The target is a flavin reductase family protein from a Deltaproteobacteria bacterium.

Target sequence: MWHYKDFIFGELPCIVTFVSVEVGGKQNIMTASGMFVSDAPPLIAISLSKESATHRLISKAKEFVVNIASTDQVGLAEKLGAIHGESVDKLKKFNILTEPASAIRSTRITNCFANLECKLIRSIKEGNYILYIGKVVAHKVRPKLKPLIWFENKYYRLGKKLA

Starting nanobody, numbered sequentially along the chain: QVQLQESGGGLVEAGGSLRLSCLGSGLTSSIILYGWFRQAPGKEREFVASIKSSDGSTNYADSVKGRFTISRDNAKNTVYLQMSSLKPEDTAVYYCAGKLPWAPDVWGQGTQVTVSS

In silico complex, binder last:
């Protein structure tokens, strides 16, 4: 429906994550994607708008959690995606339940497919975004849950296994 | 939350001009692409014009190129559609839309444009 030359990066297939961070009694969360960087050492990248409050907290905390969303969390992903940044207490507003992380101060979000606890290694400004590379220092996976996929402005579950 | 509200629709004679406005409110800084769409009676909604938030680049449907201009005033959180050389086939409800990274597109309620012959 939009013009075909209007390439919007969020229309490409990607995983859906919630990036969470806590520092100095303040916490925030936002919807983002994540990208594999390395498995030895285990590194993941996230890219956050310079407009977000979450990126400012990460710069201070030097840590964050990449919470890979499950298919049970479409409603949450939409709500967080529509509200950016600000000092609104999103966890209380949306009744987001958290649990302690095992290796860092920032908390993990419950009911996610996976939680990747990260120490910040590098931040890089590019365009209207800041790229954060984190070293995964601990993780949790919930095998009975399935990861949430974003594609063409819609949320999908994984289809049937092909191999 | 992001909201969009159109204004400026009305009745205009063929060959005339009209400017539509789209006022954004709420977290408008998260909109990465603004667009105008239109829907004539009995037809599907169609793309008219778009403008990117990042660099102001634009795209137009072939049917309106050279006649319509999309523009944005960042200070006023307003996107405009300047329509010129209007034709009866431009008669439609015009919708403003905004694309968000992780949420459904935001749509205004629409404003009626009627071009009389």
């Amino acid at each position: 429906m939009w013009h075909y030359k209007d390439f919007i990066f969020g229309e490409l297939p990607c995983i859906v994550t919630f990036v969470s961070v806590e520092v100095g009694g303040k916490q925030n969360i936002m919807t983002a994607s994540g990208m594999f960087v390395s498995d030895a050492p285990p590194l993941i990248a996230i890219s956050l708008s310079k407009e977000s409050a979450t990126h400012r907290l990460i710069s201070k905390a030097k840590e964050f959690v990449v919470n890979i969303a499950s298919t049970d969390q479409v409603g949450l992903a939409e709500k967080l995606g529509a509200i950016h940044g600000e000092s609104v207490d999103k966890l209380k507003k949306f009744n987001i339940l958290t649990e302690p992380a095992s290796a860092i101060r920032s908390t993990r979000i419950t009911n996610c497919f996976a939680n990747l606890e990260c120490k910040l290694i590098r931040s890089i400004k590019e365009g209207n975004y800041i790229l954060y590379i984190g070293k995964v220092v601990a993780h949790k996976v919930r095998p009975k849950l399935k990861p949430l996929i974003w594609f063409e402005n819609k949320y999908y579950r994984l289809g049937k296994k092909l191999a | 939350q992001v909201q969009l509200q159109e204004s400026g629709g009305g009745l205009v004679e063929a060959g005339g001009s009209l400017r539509l406005s789209c006022l954004g409110s709420g977290l408008t800084s998260s909109i990465i692409l603004y667009g105008w769409f239109r829907q004539a009676p009995g037809k599907e909604r169609e793309f008219v014009a778009s403008i990117k938030s990042s660099d102001g680049s634009t795209n137009y449907a072939d049917s309106v190129k050279g006649r319509f201009t999309i523009s944005r005033d960042n200070a006023k959180n307003t996107v405009y559609l300047q329509m010129s050389s209007l034709k009866p086939e431009d008669t439609a409800v015009y919708y403003c839309a905004g694309k968000l990274p992780w949420a459904p597109d935001v749509w205004g309620q629409g404003t009626q444009v009627t071009v009389s012959s």

All structures and binding effects described here are inferred by computation, not observed in an experiment.

## Trial 1: L33F and A103E

Against the parent, which here is the starting nanobody, the L33F/A103E variant is predicted to lose heavily on affinity. The binder's Leu33, in CDR1, packs against Trp2, Asp6 and Ile8 in the target's N-terminal loop, while its Ala103, in CDR3, only grazes the target's Glu78, Ala82 and Trp150.

The variant has no reliable bound structure, so its contacts are unknown. A phenyl ring may crowd the N-terminal loop, and a new carboxylate may be repelled by Glu78. Either substitution could be responsible.

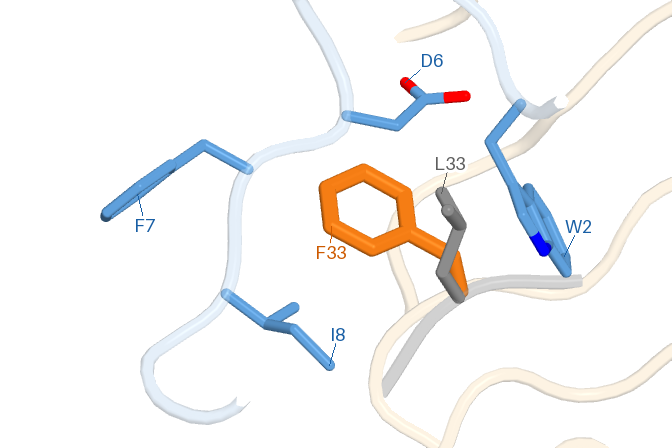
L33F beside target Trp2, Asp6, Phe7 and Ile8, with the old side chain gray, the new one orange and the target's residues blue. Throughout, dashed lines are the polar contacts of just the one model drawn; the text follows the consensus of the predictions, so the two can differ.

## Trial 2: W102I

The W102I variant is expected to bind the target less avidly than the parent. Trp102 of CDR3 rests against the target's Cys14, Val16, Thr31, Ala32, Ser33 and Trp150, and its backbone hydrogen-bonds to the target's Tyr155.

With isoleucine there, the complex cannot be modelled with confidence. Isoleucine is hydrophobic too, but it is short and branched, so the likely lesson is that this pocket needs the reach and flat face of a ring.

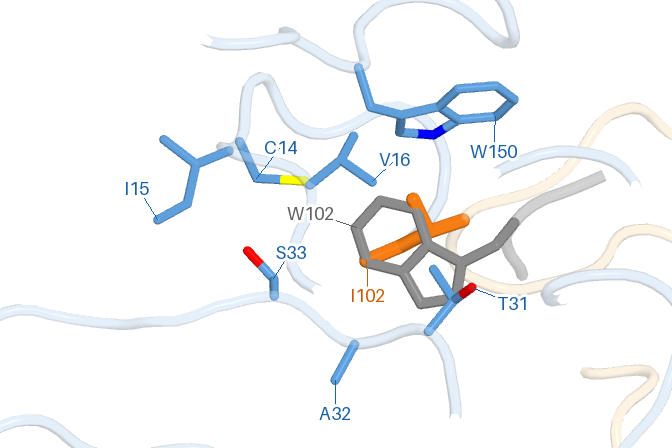
W102I among target Cys14, Val16, Thr31, Ala32, Ser33 and Trp150.

## Trial 3: P101M

According to the prediction, the P101M variant binds the target about as well as the parent. Pro101 in CDR3 makes only glancing contact with the target's Trp150. Methionine brushes both Trp150 and Phe9 without settling on either, and the binder's neighboring Trp102 loses its packing on the target's Cys14.

The loop apparently tolerates losing proline's rigidity, but the longer side chain earns nothing here. The parent stays unchanged.

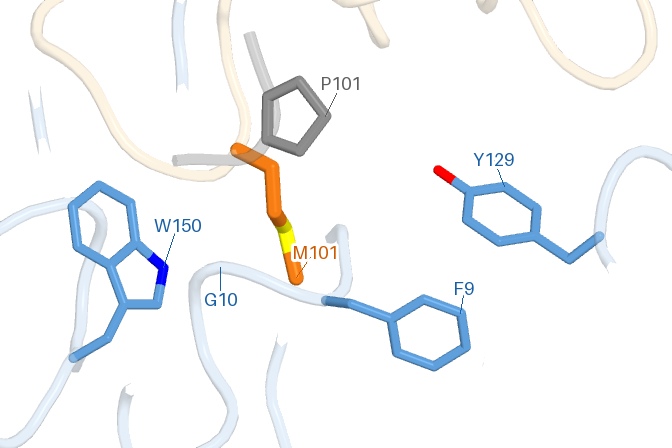
P101M near target Phe9, Tyr129 and Trp150.

## Trial 4: S30K, A97F and P104N

With S30K, A97F and P104N in place, predicted binding falls sharply. In the parent, Ser30 of CDR1 lies against the target's His84. Ala97, at the base of CDR3, packs on the target's Trp2, and Pro104 sits at the fringe of the target's Glu78.

No dependable binding mode emerges. A plausible suspect is phenylalanine at 97, since a ring replacing a methyl group could take the space that Trp2 occupies. The new lysine and the loss of proline may also contribute, and the trial cannot separate them.

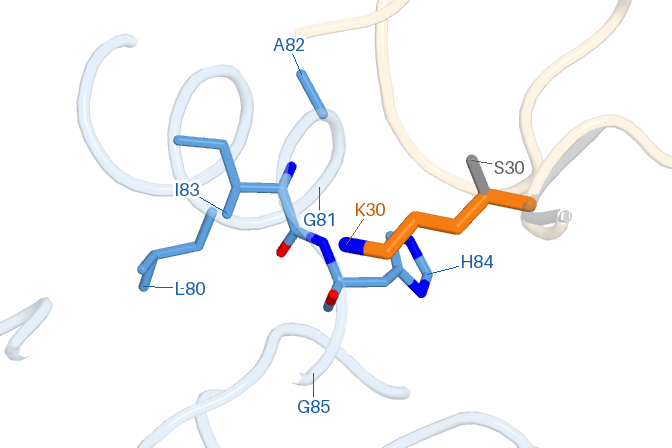
S30K, with the variant laid onto the parent's pose, near target Gly81, Ala82, Ile83 and His84.

## Trial 5: S30M and S50D

Next come S30M and S50D, and the result is predicted to be a looser binder than the parent. Besides changing the serine next to the target's His84, this replaces Ser50 of CDR2, which packs on the target's Trp2 and hydrogen-bonds to its Asp6.

The variant's placement is too uncertain to read contacts from. Aspartate at 50 would swap a hydrogen-bond donor for a negative charge facing another carboxylate. That is a reasonable explanation, although Met30 cannot be cleared.

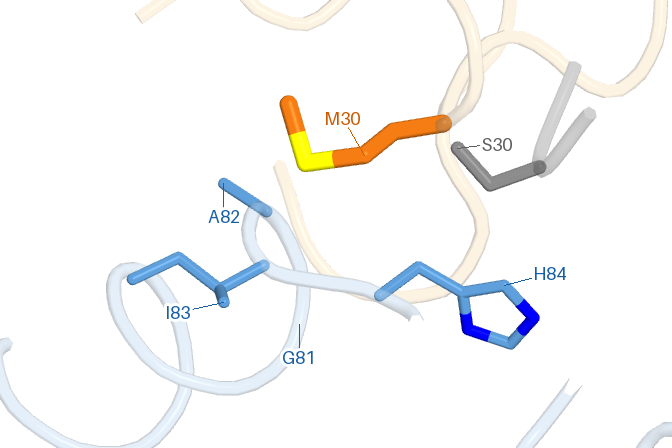
S30M beside target Gly81, Ala82, Ile83 and His84.

## Trial 6: L33T and S50K

For L33T with S50K, the affinity forecast is a steep decline from the parent. The binder's Leu33 and Ser50 both meet the target's Trp2 and Asp6, and the variant finds no convincing position on the target.

Lysine might seem a natural partner for Asp6, but it is much longer than serine and may not fit beside Trp2. Threonine, meanwhile, gives up much of leucine's nonpolar surface. Both charges tried at 50 appear in losing pairs, which suggests, without proving, that a small neutral residue suits it.

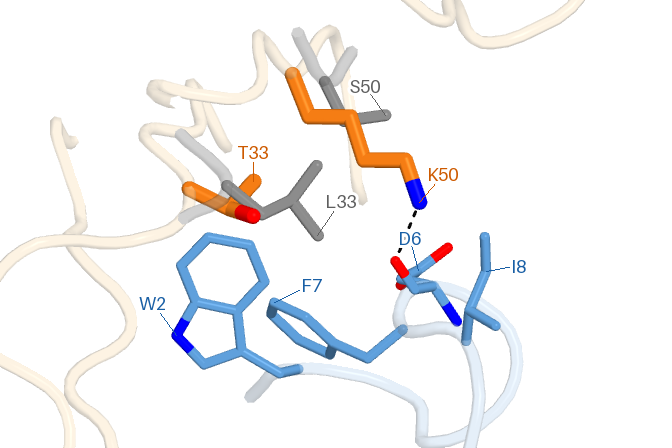
L33T and S50K beside target Trp2, Asp6, Phe7 and Ile8.

## Trial 7: P101F, W102F and A103L

Against the parent, the P101F/W102F/A103L variant loses badly on computed affinity. These substitutions rebuild the tip of CDR3, where Trp102 fills the pocket by the target's Cys14 and Trp150 while Pro101 and Ala103 make only light contact.

There is no trustworthy model of the resulting complex. The ring at 102 shrinks as both neighbors grow, which could keep the tip from seating. This does not show how phenylalanine alone would fare at 102.

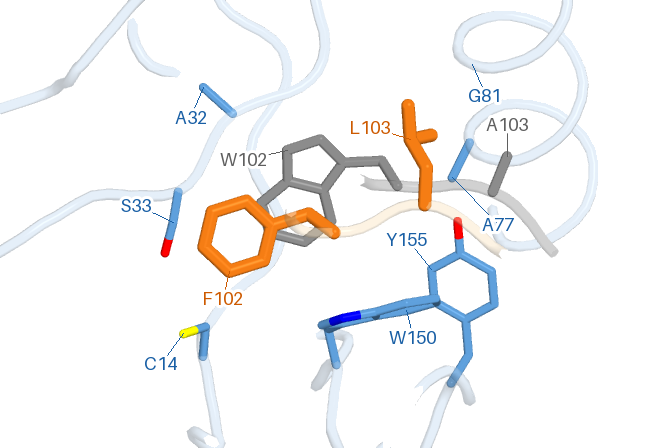
W102F and A103L near target Cys14, Ala32, Ser33, Ala77, Gly81, Trp150 and Tyr155.

## Trial 8: K52R, S53R and W102Y

The K52R/S53R/W102Y variant is predicted to bind more avidly than the parent. In CDR2, Lys52 forms a salt bridge with the target's Asp6, whereas Arg52 hydrogen-bonds to the backbone of the target's Phe7. Ser53 has no steady partner, but Arg53 reaches the target's Glu51 and forms a salt bridge.

In CDR3, Tyr102 keeps tryptophan's backbone hydrogen bond and its packing, apart from the contact with the target's Val16. Around it, the binder's Leu100, Ala103 and Pro104 now pack on the target's Ala82, Gly81 and Trp150, respectively. Elsewhere, the binder's Ile32 and Asn59 lose their packing on the target's Ile8 and Asp6.

The new charge pair and a better seated CDR3 could both help, so no single substitution gets the credit. All three are carried forward in the new parent.

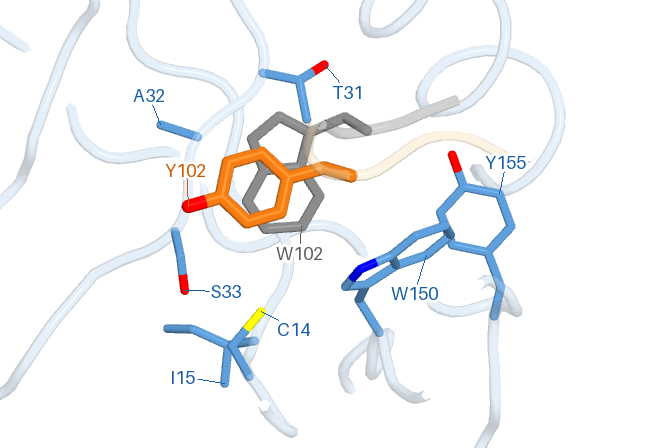
W102Y among target Cys14, Thr31, Ala32, Ser33, Trp150 and Tyr155.

## Trial 9: L27G and P101M

According to the prediction, the L27G/P101M variant binds the target better than the parent. Leu27 in CDR1 packs on the target's Ile83, and glycine keeps no steady contact. The binder's Pro101, which in this parent packs on the target's Phe9, becomes a methionine that just skims Gly81 and Tyr129 of the target.

Both positions lose packing, so the contacts do not explain the gain. Extra loop flexibility is one possibility. P101M alone is neutral in trial 3, but that is a different parent, so the credit cannot simply go to Gly27. Both substitutions are kept.

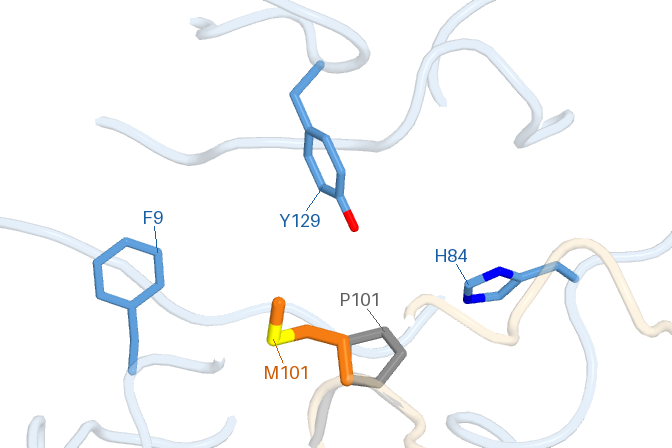
P101M near target Phe9, His84 and Tyr129.

## Trial 10: S30Q and R53Y

With S30Q and R53Y in place, modelled binding falls below the parent's. The binder's Gln30 retains serine's packing on the target's His84 and adds a hydrogen bond to the backbone of the target's Ile83. At binder position 53, however, arginine's salt bridge to the target's Glu51 gives way to a faint touch from tyrosine.

Losing the charge pair is the simplest reading, though a cost from glutamine cannot be excluded. An added hydrogen bond does not guarantee a better design.

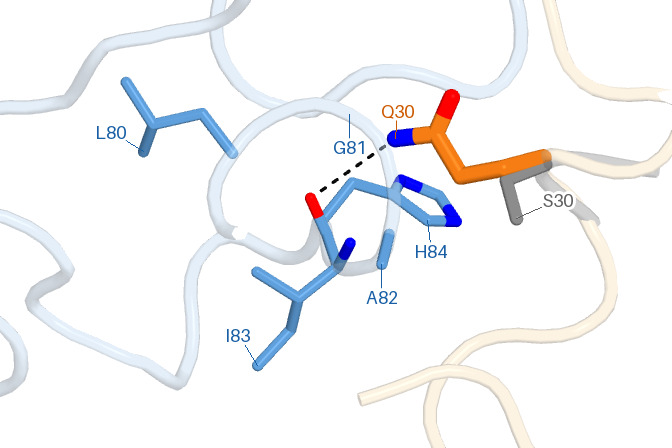
S30Q beside target Gly81, Ala82, Ile83 and His84.

## Trial 11: Y102S

Y102S is tested alone, and the result is expected to be a far looser binder than the parent. The binder's Tyr102 packs against the target's Cys14, Thr31, Ala32, Ser33 and Trp150. With serine, no well-defined complex is obtained.

Serine still has a hydroxyl, and its backbone could in principle still bond to the target's Tyr155, but it would leave the pocket largely empty. Together with W102I, this points to the large aromatic ring as what matters.

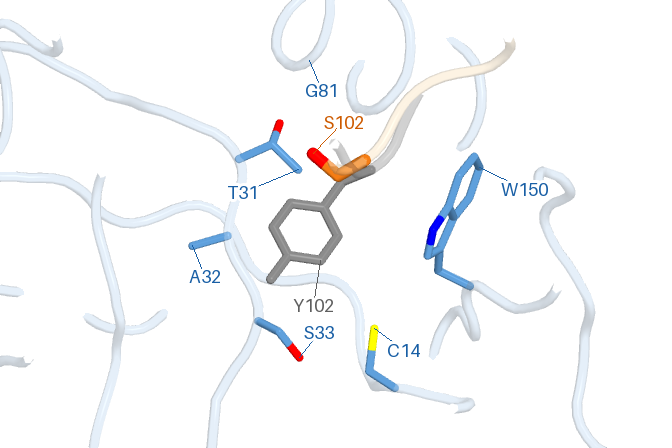
Y102S, with the variant laid onto the parent's pose, among target Cys14, Thr31, Ala32, Ser33 and Trp150.

## Trial 12: K99G

For K99G, the computed affinity shows a large decline from the parent. Lys99 in CDR3 packs on the target's Trp2 and Ile8 and hydrogen-bonds to its Asn153. Lysine suits such a spot because it offers a nonpolar stalk with a polar tip.

Glycine removes both features and may also loosen the loop. How the variant would sit on the target remains unresolved.

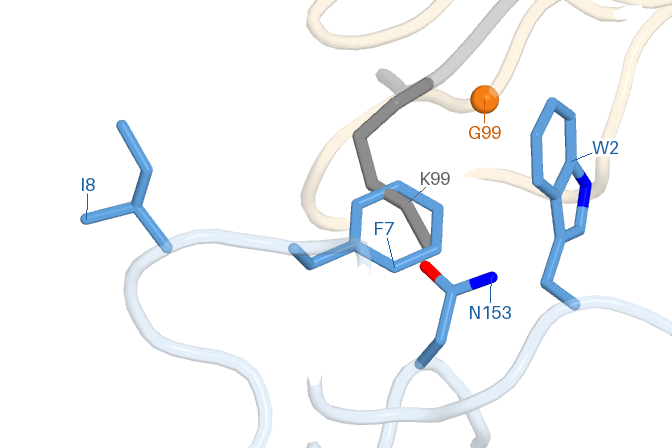
K99G near target Trp2, Phe7, Ile8 and Asn153.

## Trial 13: K99D

Against the parent, the K99D variant is predicted to lose by a wide margin on affinity. It too lacks a credible bound structure. Aspartate is probably too short and polar to replace lysine's packing on the target's Trp2 and Ile8. It also brings a negative charge near the target's Glu11, the lysine's salt-bridge partner in the starting design.

Since uncharged glycine fares very poorly as well, repulsion need not be the cause. Loss of the long, positive side chain fits both results.

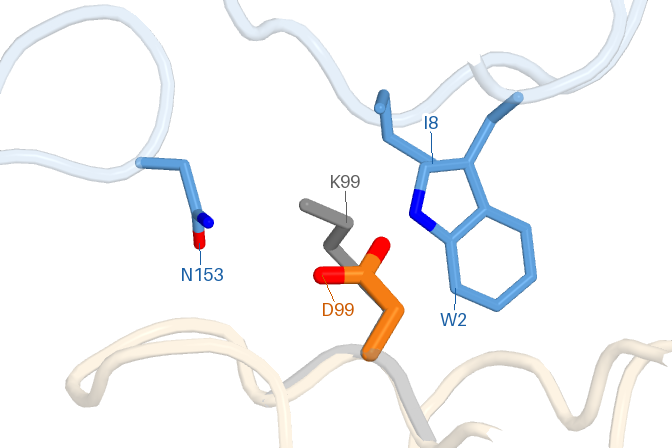
K99D, with the variant laid onto the parent's pose, near target Trp2, Ile8 and Asn153.

## Trial 14: D105S

The D105S variant is expected to bind much less avidly than the parent. Asp105 in CDR3 both packs on and hydrogen-bonds to the target's Trp2, and its backbone bonds to the target's Asn153. Serine still hydrogen-bonds to both residues but loses the packing.

The change spreads. The binder's framework residue Phe47 comes away from the target's Trp2 and His3, and its Leu33 leaves the target's Asp6. New packing appears between binder Gln1 and target Ile83, and from binder Leu33 and Lys99 to target Phe7, but evidently does not compensate. Aspartate seems to help hold the target's N-terminus in place against the framework.

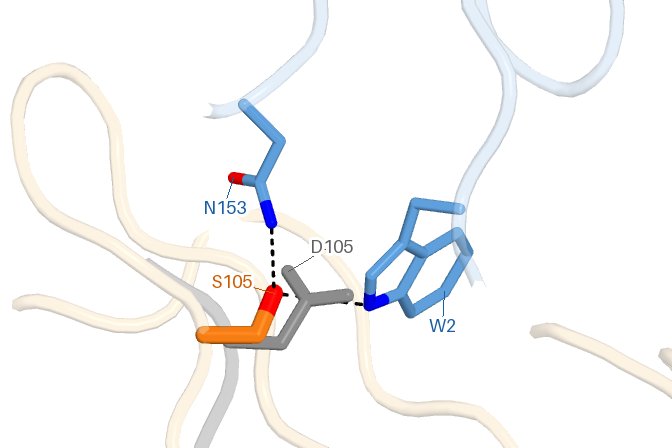
D105S beside target Trp2 and Asn153.

## Trial 15: L33I

According to the prediction, the L33I variant binds the target worse than the parent. Isoleucine packs on the target's Trp2 and Asp6 just as leucine does, so the visible differences lie elsewhere. The binder's Arg52 loses its hydrogen bond to the target's Phe7 backbone. Its Lys99 trades a hydrogen bond to the target's Asn153 for a salt bridge with Glu11, while its Asp105 gains a hydrogen bond to Asn153.

Branching closer to the backbone may nudge the target's N-terminal loop. With phenylalanine and threonine also appearing in losing variants, position 33 looks sensitive to shape.

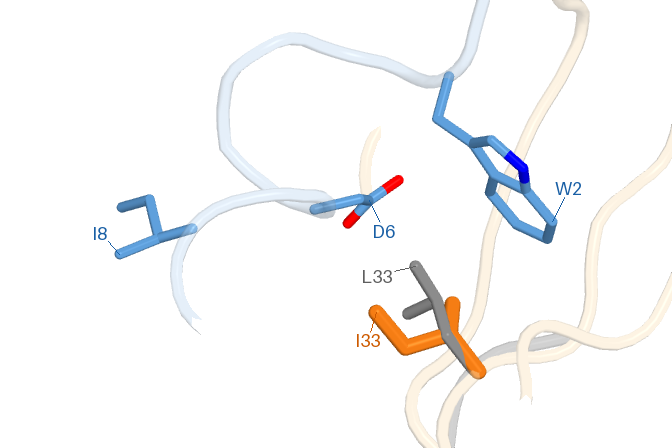
L33I beside target Trp2, Asp6 and Ile8.

## Trial 16: L100F

With L100F in place, predicted binding rises above the parent's. Both leucine and phenylalanine at this CDR3 position pack on Ala82, in a helix of the target. The binder's adjacent Met101 now also packs on the target's Phe9.

A broad ring may cover the small alanine more fully and steady the loop so that methionine can settle. As the only change, L100F earns the credit and joins the parent.

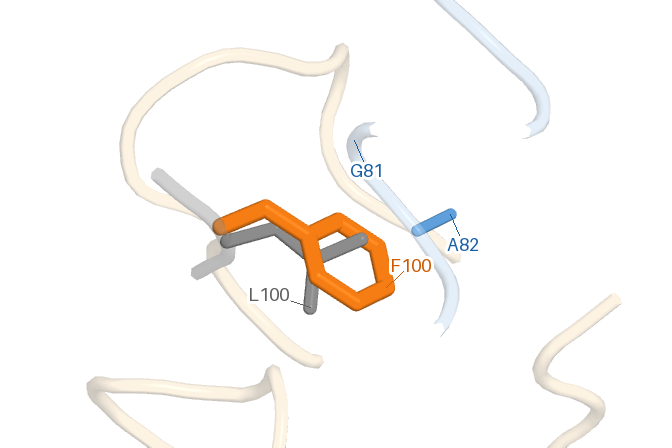
L100F beside target Gly81 and Ala82.

## Trial 17: G27N, S30L and M101Y

This trial combines G27N, S30L and M101Y, and the result is computed to be a much looser binder than the parent. The binder's Asn27 packs on the target's His84 and hydrogen-bonds to its backbone, where glycine makes only fleeting contact. But the binder's Ser30, which in this parent bonds to the target's Ala82 backbone and packs on Ile83 and His84, becomes a leucine that merely grazes that stretch.

The binder's Tyr101 packs on the target's Phe9 and Tyr129, yet lacks the backbone hydrogen bond that Met101 makes to the target's Trp150. The backbone bond from binder Tyr60 to target His3 also disappears. Larger side chains may be displacing close polar contacts, though the blame cannot be divided.

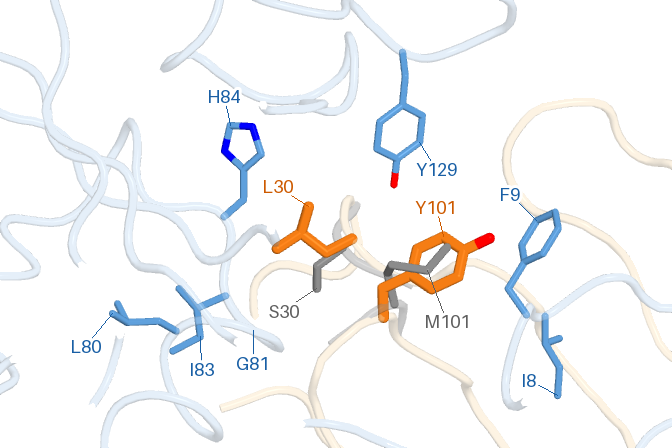
S30L and M101Y near target Phe9, Gly81, Ile83, His84 and Tyr129.

## What the predictions favor

The best design overall comes from trial 16 and carries L27G, K52R, S53R, L100F, P101M and W102Y. It is predicted to bind far better than the starting nanobody, and its interface is modelled with confidence.

Final sequence: QVQLQESGGGLVEAGGSLRLSCLGSGGTSSIILYGWFRQAPGKEREFVASIRRSDGSTNYADSVKGRFTISRDNAKNTVYLQMSSLKPEDTAVYYCAGKFMYAPDVWGQGTQVTVSS

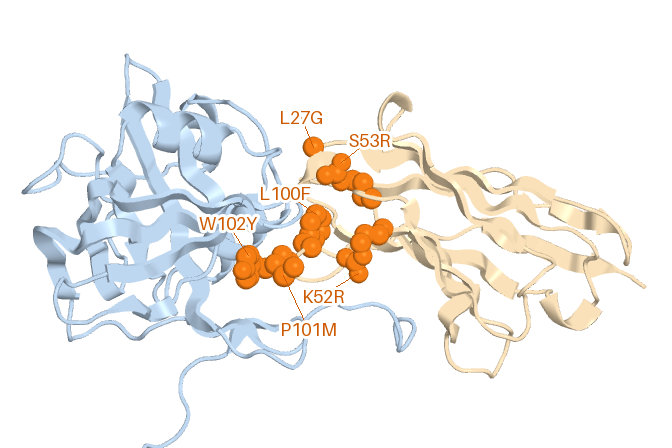
The whole final complex, with the target pale blue, the binder pale orange and the side chains that differ from the start as orange spheres.

The predictions favor a large aromatic residue, tyrosine or tryptophan, at binder position 102, in the pocket formed by the target's Cys14, Thr31, Ala32, Ser33 and Trp150. Nearby, they prefer phenylalanine to leucine at 100, against the target's Ala82, and accept methionine at 101.

They also favor a close fit around the target's Trp2 and its loop, supplied by the binder's Leu33, Phe37, Phe47, Ser50, Ala97, Lys99 and Asp105. Single substitutions support leucine at 33, the long positive side chain at 99 and aspartate at 105. The binder's Ser50 and Asn59 provide neutral hydrogen-bond partners for the target's Asp6.

Support is less direct for arginines at 52 and 53, facing the target's Phe7 backbone and Glu51, and for small residues at 27 and 30 beside the target's His84, because these positions only change in combinations.

The clearest things to avoid, by these predictions, are a small or aliphatic residue at 102, shortening 99 or 105, and reshaping 33. More tentatively, they argue against charge at 50 and added bulk at 30, 97 or 103.